Researcher: The target is a PepSY domain-containing protein from Aquificaceae, possibly just one domain of it.

Target sequence: MKVLVILLFASLSFAGSYHDCIRNAVAIERAIEVARDYVGKPFKVWIGQSKRTGECYWKVNGTEGYIILKAETGEIIKFYRNR

Starting binder: QLFSDDFEVLKVVRNGNRYVVFAKSRVDGEILYFVAEFRLRNGRLELFPGYLGQADEDNPPTVHIAETEEEGKRALRELSEKIKQ

Computed backbone of the complex, before any changes:
């Protein structure tokens, strides 16, 4: 029993970089609320993670652009407007 | 929490441990529709991360957003066909 519990926690820690991104992110509805002011009509969203730093980001494509938010806070990092 | 309490699942398409979920939620007073792939891991459905283990052959699973139920159903059909491989 104790060994199983330790292995379970170790397993979560090992998988944790991207899994933790998803767990710790603000809700997808919140990300979309922020993104709508910048990208037009959002149609595609995902969580990305930097391989170098492990930092996690909401990424949203919309009809007028693309935006990157900090996953945990919804803070705008960068956005790009189409054409 | 990835989804708010307003999140309502409309349909699930399953193949093995892969699930495509079609749902709706309220965003800014508007109903939006969502389609995404989940995988069953350790007794939980988790949004499929594109980089965990051998399951990272593609980019992380993308949540598709639609403004109408019909657009959402189209995305559901497309993604559901993808998981039949």
């Amino acid at each position: 029993m104790k060994v199983l519990v330790i292995l379970l926690f170790a397993s979560l820690s090992f998988a944790g970089s991207y899994h933790d991104c998803i767990r710790n992110a603000v809700a997808i509805e919140r990300a979309i609320e922020v993104a709508r002011d910048y990208v037009g009509k959002p149609f595609k969203v995902w969580i990305g993670q930097s391989k170098r730093t492990g930092e996690c980001y909401w990424k949203v494509n919309g009809t007028e652009g693309y935006i990157i938010l900090k996953a945990e806070t919804g803070e705008i990092i960068k956005f790009y407007r189409n054409r | 929490q990835l989804f708010s309490d307003d999140f309502e699942v409309l349909k699930v398409v399953r193949n093995g441990n892969r699930y495509v979920v079609f749902a709706k939620s309220r965003v800014d007073g508007e109903i939006l529709y969502f389609v995404a792939e989940f995988r069953l891991r350790n007794g939980r459905l988790e949004l499929f991360p594109g980089y965990l283990g051998q399951a990272d052959e593609d980019n992380p699973p993308t949540v598709h957003i639609a403004e109408t139920e019909e657009e959402g159903k189209r995305a559901l059909r497309e993604l559901s066909e993808k998981i039949k491989q």

Modeller: Every structure and binding outcome here is predicted, and nothing is measured.

Researcher: In the first round, is L2F/I65V likely to hurt the interaction with the target?

Modeller: No, it is predicted to help, and becomes the current lead. In the binder's N-terminal loop, Phe2 keeps leucine's contacts with target Ile22 and Trp58 and its backbone hydrogen bond to Ile28, while also packing against Ile28 and Ile47. On binder strand 4, Val65 lets go of target Pro42 but stays paired with Phe43. Fuller hydrophobic packing may explain the gain, though the edits cannot be separated.

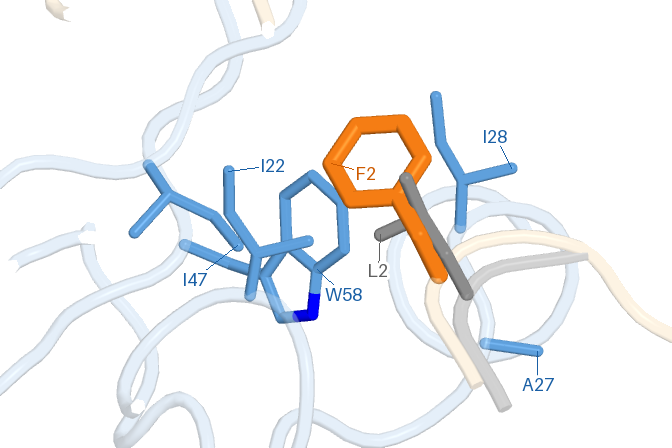
L2F beside target Ile22, Ile28, Ile47 and Trp58, with the old side chain gray, the new one orange and target residues blue. Only one of the repeated predictions is pictured each time, with dashes for its possible hydrogen bonds; the description keeps to bonds found in a majority of the models.

Researcher: Is the interaction likely to be reinforced by Q1R/F3W/E46M?

Modeller: No, it is likely left much as is, so the current lead stays. All three sit in binder loops. Arg1 keeps a backbone hydrogen bond to target Arg23, and Trp3 rests on target Ile28 as phenylalanine does. Met46 trades a hydrogen bond with target His19 for packing on Phe14, perhaps an even exchange.

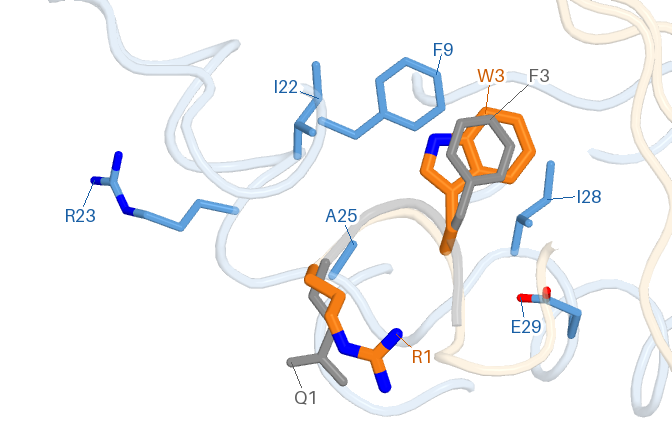
Q1R and F3W near target Arg23 and Ile28, with the old binder laid onto the new pose.

Researcher: Does E30W/A55Q leave the target bound more firmly than the current lead does?

Modeller: No, less firmly in the prediction, and it is dropped. On binder strand 3, Trp30 replaces a salt bridge to target Arg36 with packing alone. Loop residue Gln55 gains contact with target Tyr18, and binder Glu67 picks up Arg36. Losing a polar partner at position 30 may be costly, but Gln55 could also be responsible.

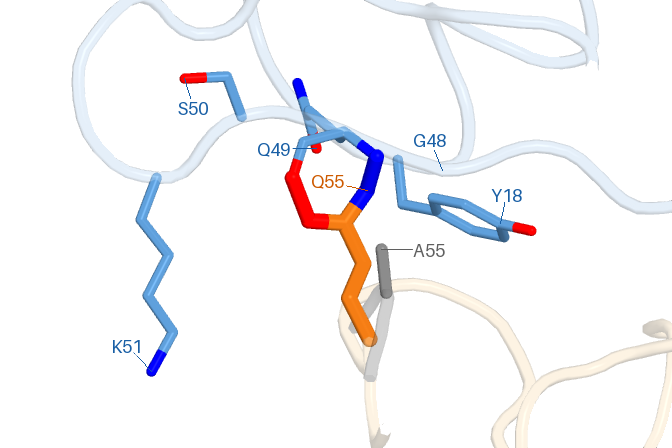
A55Q with target Tyr18, Gln49 and Lys51.

Researcher: Does D28K/E30Q/T62P strengthen, weaken or preserve binding?

Modeller: It roughly preserves it, by this estimate, and the current lead stands. In a binder loop, Lys28 removes a like-charge pairing with target Glu33 and packs against it. Gln30 holds target Arg36 by a hydrogen bond instead of a salt bridge, and loop residue Pro62 keeps threonine's contact with target Lys44. The binder also shifts, which blurs the individual effects.

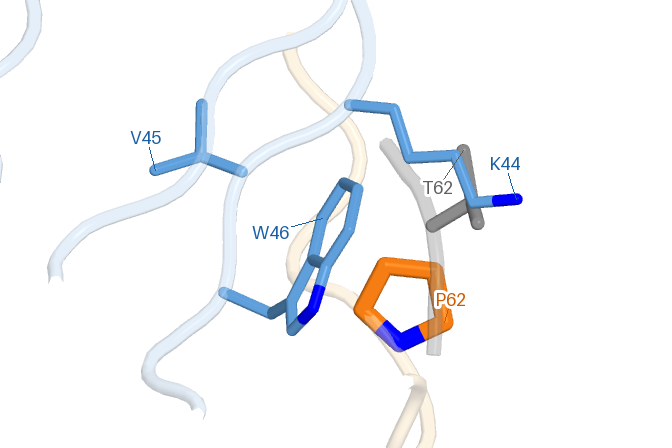
T62P beside target Lys44, Val45 and Trp46.

Researcher: Would one anticipate D28E/P49L/T62I to bind less well than the current lead?

Modeller: No, far better binding is anticipated, and it becomes the current lead. Binder Ile62 reaches target Trp46 as well as Lys44, plausibly because a larger hydrophobic side chain suits the indole ring. Glu28 now packs against target Glu33 despite their shared charge, while loop residue Leu49 makes no lasting contact. Binder Glu57 and Asp58 also engage target Lys51, the latter through a salt bridge. No edit can take sole credit.

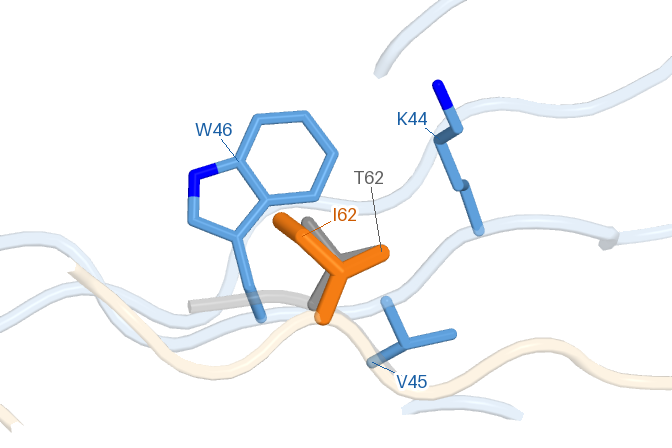
T62I beside target Lys44, Val45 and Trp46.

Researcher: Is F3K/E57L predicted to be better, worse or a tie?

Modeller: Worse, so it is set aside. Binder Lys3 gives up the packing on target Ile28 and only grazes Ala27. Loop residue Leu57 leaves target Lys51 and just brushes Tyr18. Binder Phe2 also loses its backbone bond and its contacts with target Ile47 and Trp58, suggesting that an aromatic neighbour helps seat it.

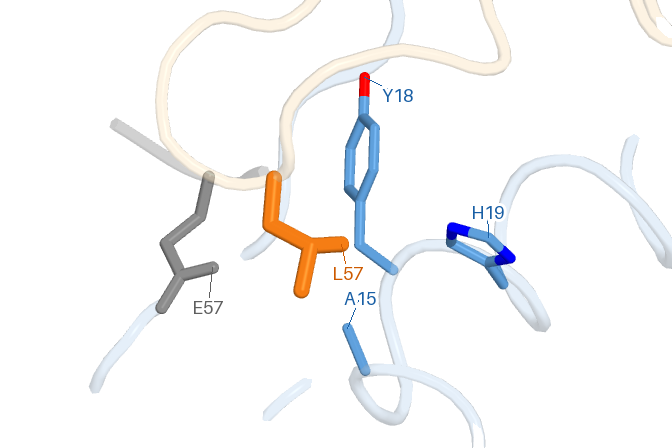
E57L near target Ala15, Tyr18 and His19, with the old binder laid onto the new pose.

Researcher: Is L32Q/E67K likely to hurt the interaction?

Modeller: Yes, it likely hurts it badly, and is discarded. No reliable binding arrangement emerges, so only the old contacts offer clues. Binder Glu67, in a loop, forms a salt bridge with target Lys41, which lysine might repel. Leu32 on strand 3 only skims target Ile32 and Arg36, though a polar replacement could disturb the binder's own packing.

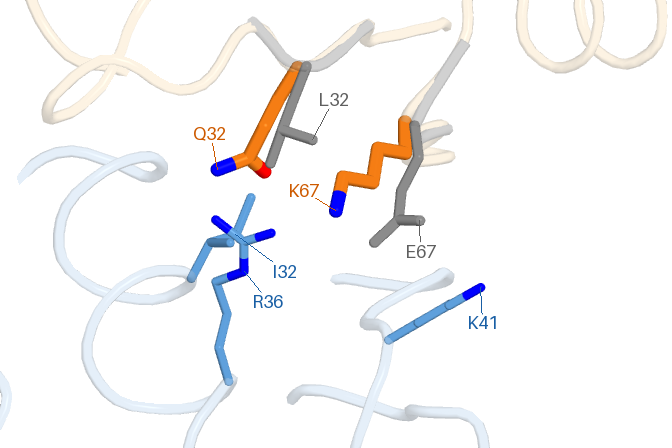
E67K and L32Q with target Ile32, Arg36 and Lys41, the variant laid onto the earlier design's pose.

Researcher: Is the interaction likely to be reinforced by F2R/H64A?

Modeller: No, it is likely undermined severely, and the current lead stays. The model cannot place this variant with confidence. Arginine would bring a charge to the hydrophobic patch of target Ile22, Ile47 and Trp58 that binder Phe2 covers. His64 on strand 4 has only a glancing contact with target Phe43, making Arg2 the likelier cause, though that is an inference.

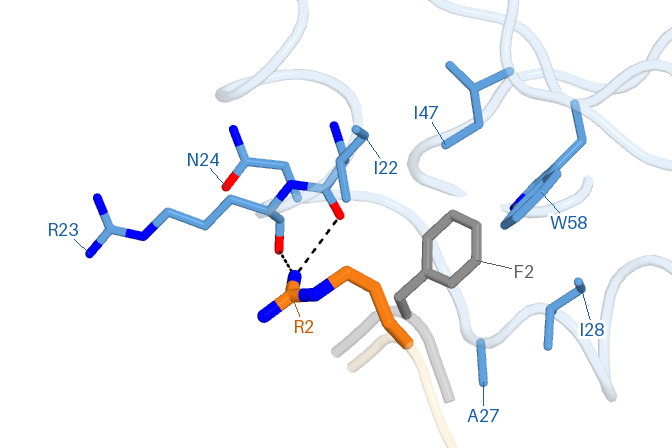
F2R among target Ile22, Ile28, Ile47 and Trp58.

Researcher: Does F2L/E28D/H64Y hold the target more firmly than the current lead?

Modeller: No, about as firmly in the prediction, so it is not kept. Binder Leu2 loses target Ile47 but retains Ile22, Trp58 and the backbone bond. Asp28 stays near target Glu33 without packing on it, and Tyr64 only brushes target Phe43 and Lys44. With two earlier edits reversed at no evident cost, neither Phe2 nor Glu28 looks essential.

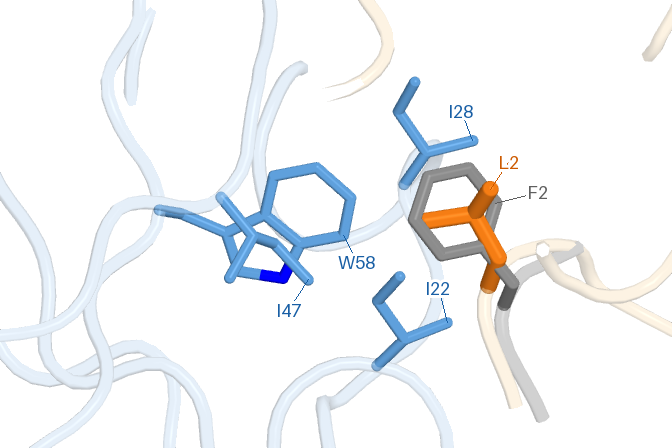
F2L among target Ile22, Ile28, Ile47 and Trp58.

Researcher: What is your estimate for F7R/G53N/E67A: does it strengthen, weaken or preserve binding?

Modeller: It about preserves it, by this estimate, leaving the current lead in place. Among these binder loop residues, Arg7 turns a faint contact with target Glu29 into a salt bridge, Asn53 loses glycine's slight touch on target His19, and Ala67 abandons target Lys41. Binder Ser4 also loses its hydrogen bonds to Glu29, and Phe3 leaves target Ile28. Gains and losses may cancel, and the Lys41 salt bridge appears dispensable here.

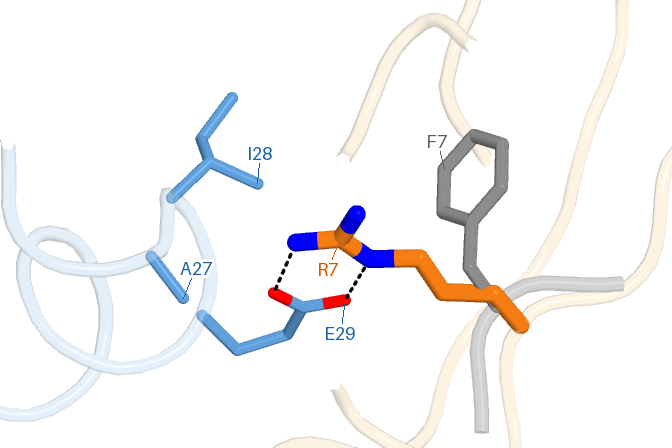
F7R beside target Ala27, Ile28 and Glu29.

Researcher: Would one anticipate weaker binding from G50E/E57P?

Modeller: No, comparable binding is anticipated, and the current lead is unchanged. In the binder's long loop, Glu50 loses glycine's marginal contact with target Ile22. Pro57 packs on target Tyr18 instead of Lys51, while binder Pro60 comes off target Trp46. Proline against an aromatic ring may offset those losses.

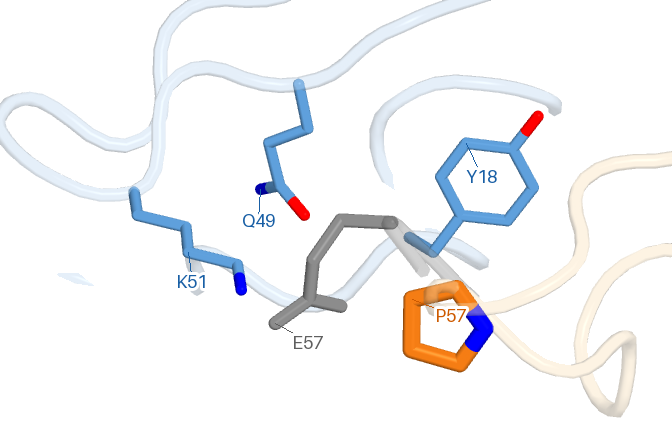
E57P with target Tyr18, Gln49 and Lys51.

Researcher: How does the prediction class E30D/V65A: better, worse or tie?

Modeller: Worse, and it is not carried forward. Binder Asp30 still forms the salt bridge with target Arg36. Ala65 keeps its backbone pairing and packing with target Phe43 but no longer reaches Ile32. That lost hydrophobic contact is the more visible explanation, although the shorter acid may contribute.

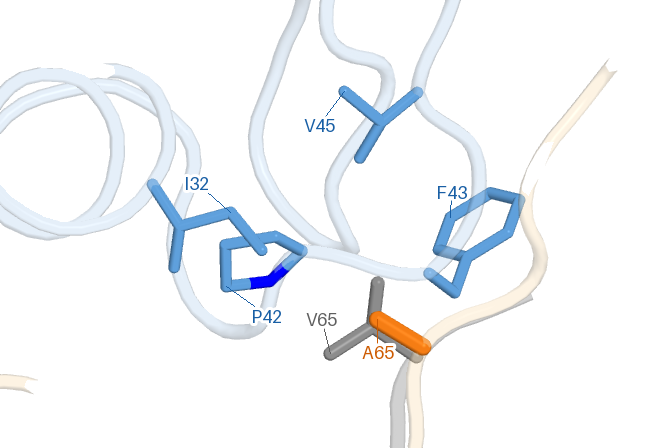
V65A with target Ile32, Pro42, Phe43 and Val45.

Researcher: Is Y51V/E67I likely to hurt the interaction?

Modeller: Yes, it likely does, so the current lead holds. Binder loop residue Tyr51 lies against target His19, a contact the smaller valine does not sustain. Ile67 loses both packing and salt bridge with target Lys41. The Ala67 variant loses those too yet ties, which points tentatively to the missing tyrosine, though that variant has other edits.

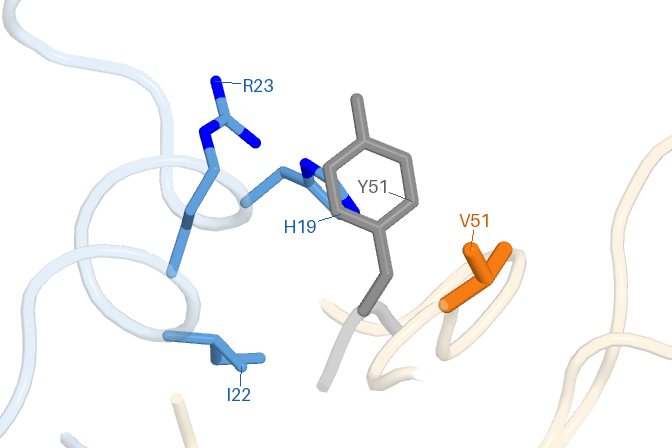
Y51V near target His19, Ile22 and Arg23.

Researcher: Is Q1P/F2I/K73L likely to reinforce the interaction?

Modeller: No, it is likely left about as is, and the edits are not kept. Binder Pro1, like glutamine, only skims the target around Arg23 and Ala25. Ile2 loses target Ile47 but keeps Ile22, Trp58 and the backbone bond, again suggesting that several large hydrophobic residues can serve. Position 73, on the binder's helix, has no steady target contact either way.

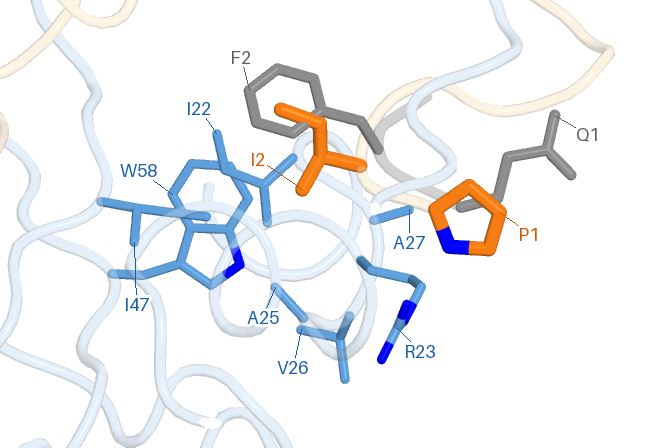
F2I and Q1P near target Ile22, Arg23, Ala25 and Trp58, with the old binder laid onto the new pose.

Researcher: Does S4G/V27I/E57Q leave the target bound more firmly?

Modeller: No, less firmly as modelled, so it is dropped. Binder loop residue Gly4 keeps a backbone hydrogen bond to target Glu29 but loses the one from serine's hydroxyl. On strand 2, Ile27 adds packing on target Ile32 and a backbone bond to Arg36, while Gln57 touches target Gln49 as well as Lys51. With so much gained, the contacts do not readily explain the decline.

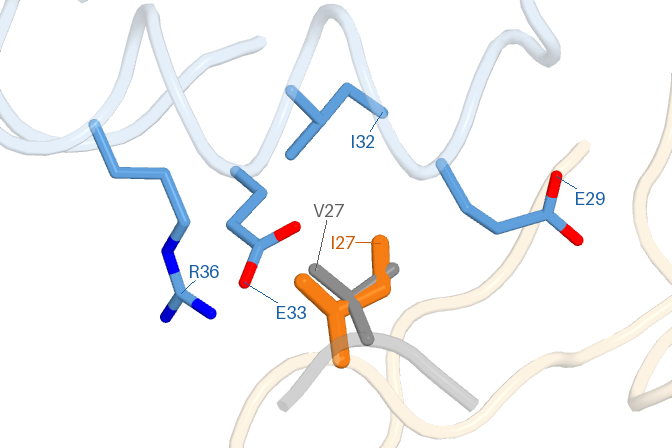
V27I with target Glu29, Ile32, Glu33 and Arg36.

Researcher: Would L32V/L52A strengthen, weaken or preserve binding?

Modeller: It roughly preserves it, by this estimate, and the current lead remains. Binder Val32 grazes target Ile32 and Arg36 as leucine does. Loop residue Ala52 keeps a light touch on target His19 and adds one on Ile22. Both leucines are peripheral to the interface, which may be why smaller nonpolar residues are tolerated.

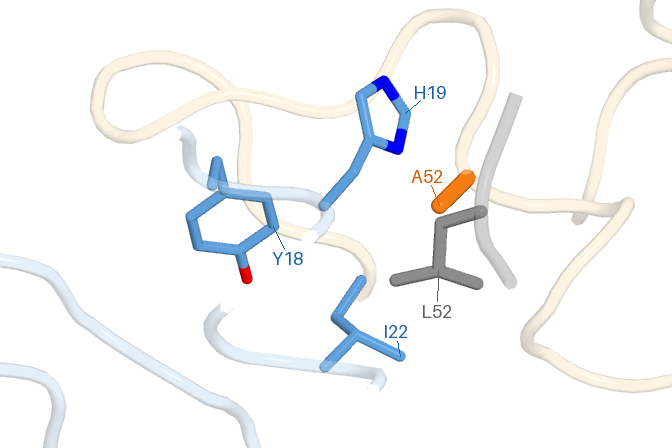
L52A near target Tyr18, His19 and Ile22.

Researcher: Would one anticipate E30Q/G53E to bind less well than the current lead?

Modeller: No, better binding is anticipated, and it becomes the current lead. Binder Gln30 swaps the salt bridge with target Arg36 for a hydrogen bond, and Glu53 has no lasting contact where glycine brushes target His19. Binder Val27 gains a backbone bond to Arg36, and Glu57 reaches target Gln49. The benefit may be indirect, and since E30Q also appears in an earlier tie, it cannot be credited alone.

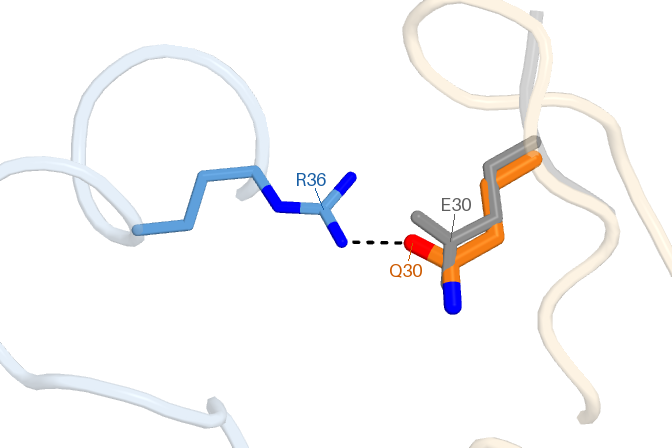
E30Q beside target Arg36.

Researcher: Is A23L/A55P better, worse or a tie in the prediction?

Modeller: Far worse, and it is discarded. Position 23, on binder strand 2, makes no steady target contact before or after. Pro55 adds target His19 to alanine's contact with Tyr18, but the binder shifts: Gln1 loses its backbone bond to target Ala25, and Val27 loses target Glu33 and its bond to Arg36. Leucine may crowd the fold, or proline may reshape the loop.

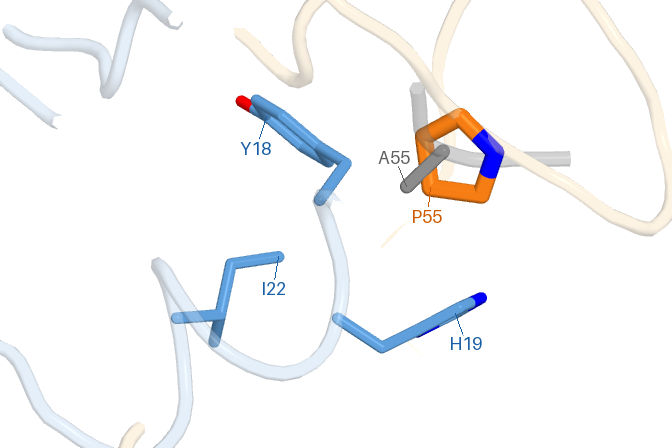
A55P with target Tyr18, His19 and Ile22.

Researcher: Which design comes out best overall?

Modeller: The one combining L2F/I65V, D28E/P49L/T62I and E30Q/G53E. It is predicted to bind far better than the starting design, with a confidently modelled interface.

Its sequence: QFFSDDFEVLKVVRNGNRYVVFAKSRVEGQILYFVAEFRLRNGRLELFLGYLEQADEDNPPIVHVAETEEEGKRALRELSEKIKQ

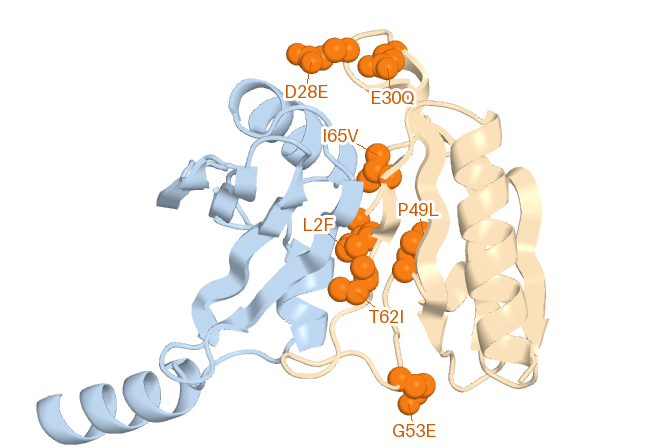
The whole final complex, with the target pale blue, the binder pale orange and side chains that differ from the start as orange spheres.

Researcher: What does this target want from a binder?

Modeller: The predictions favor hydrophobic contacts around a paired strand. Binder position 2 suits Phe, Leu or Ile against target Ile22 and Trp58, with an aromatic residue at 3, alongside Phe34, covering target Ile28. Binder Val63 and Val65 pair through their backbones with target Val45 and Phe43. Position 65 seems to need enough bulk to reach target Ile32, and Ile62 usefully spans target Lys44 and Trp46.

Around these, the favored design has polar partners: binder Ser4 and Ser25 for target Glu29, Gln30 and Glu28 for Arg36, Asp58 for Lys51, and Glu67 for Lys41. Binder Tyr51 and the small Ala55 also look worth keeping.

The predictions disfavor variants with a positive charge at binder position 2, 3 or 67, a polar residue at 32, tryptophan at 30, alanine at 65, or leucine at 23 together with proline at 55. Each comes with another edit, so these cautions are inferences about combinations.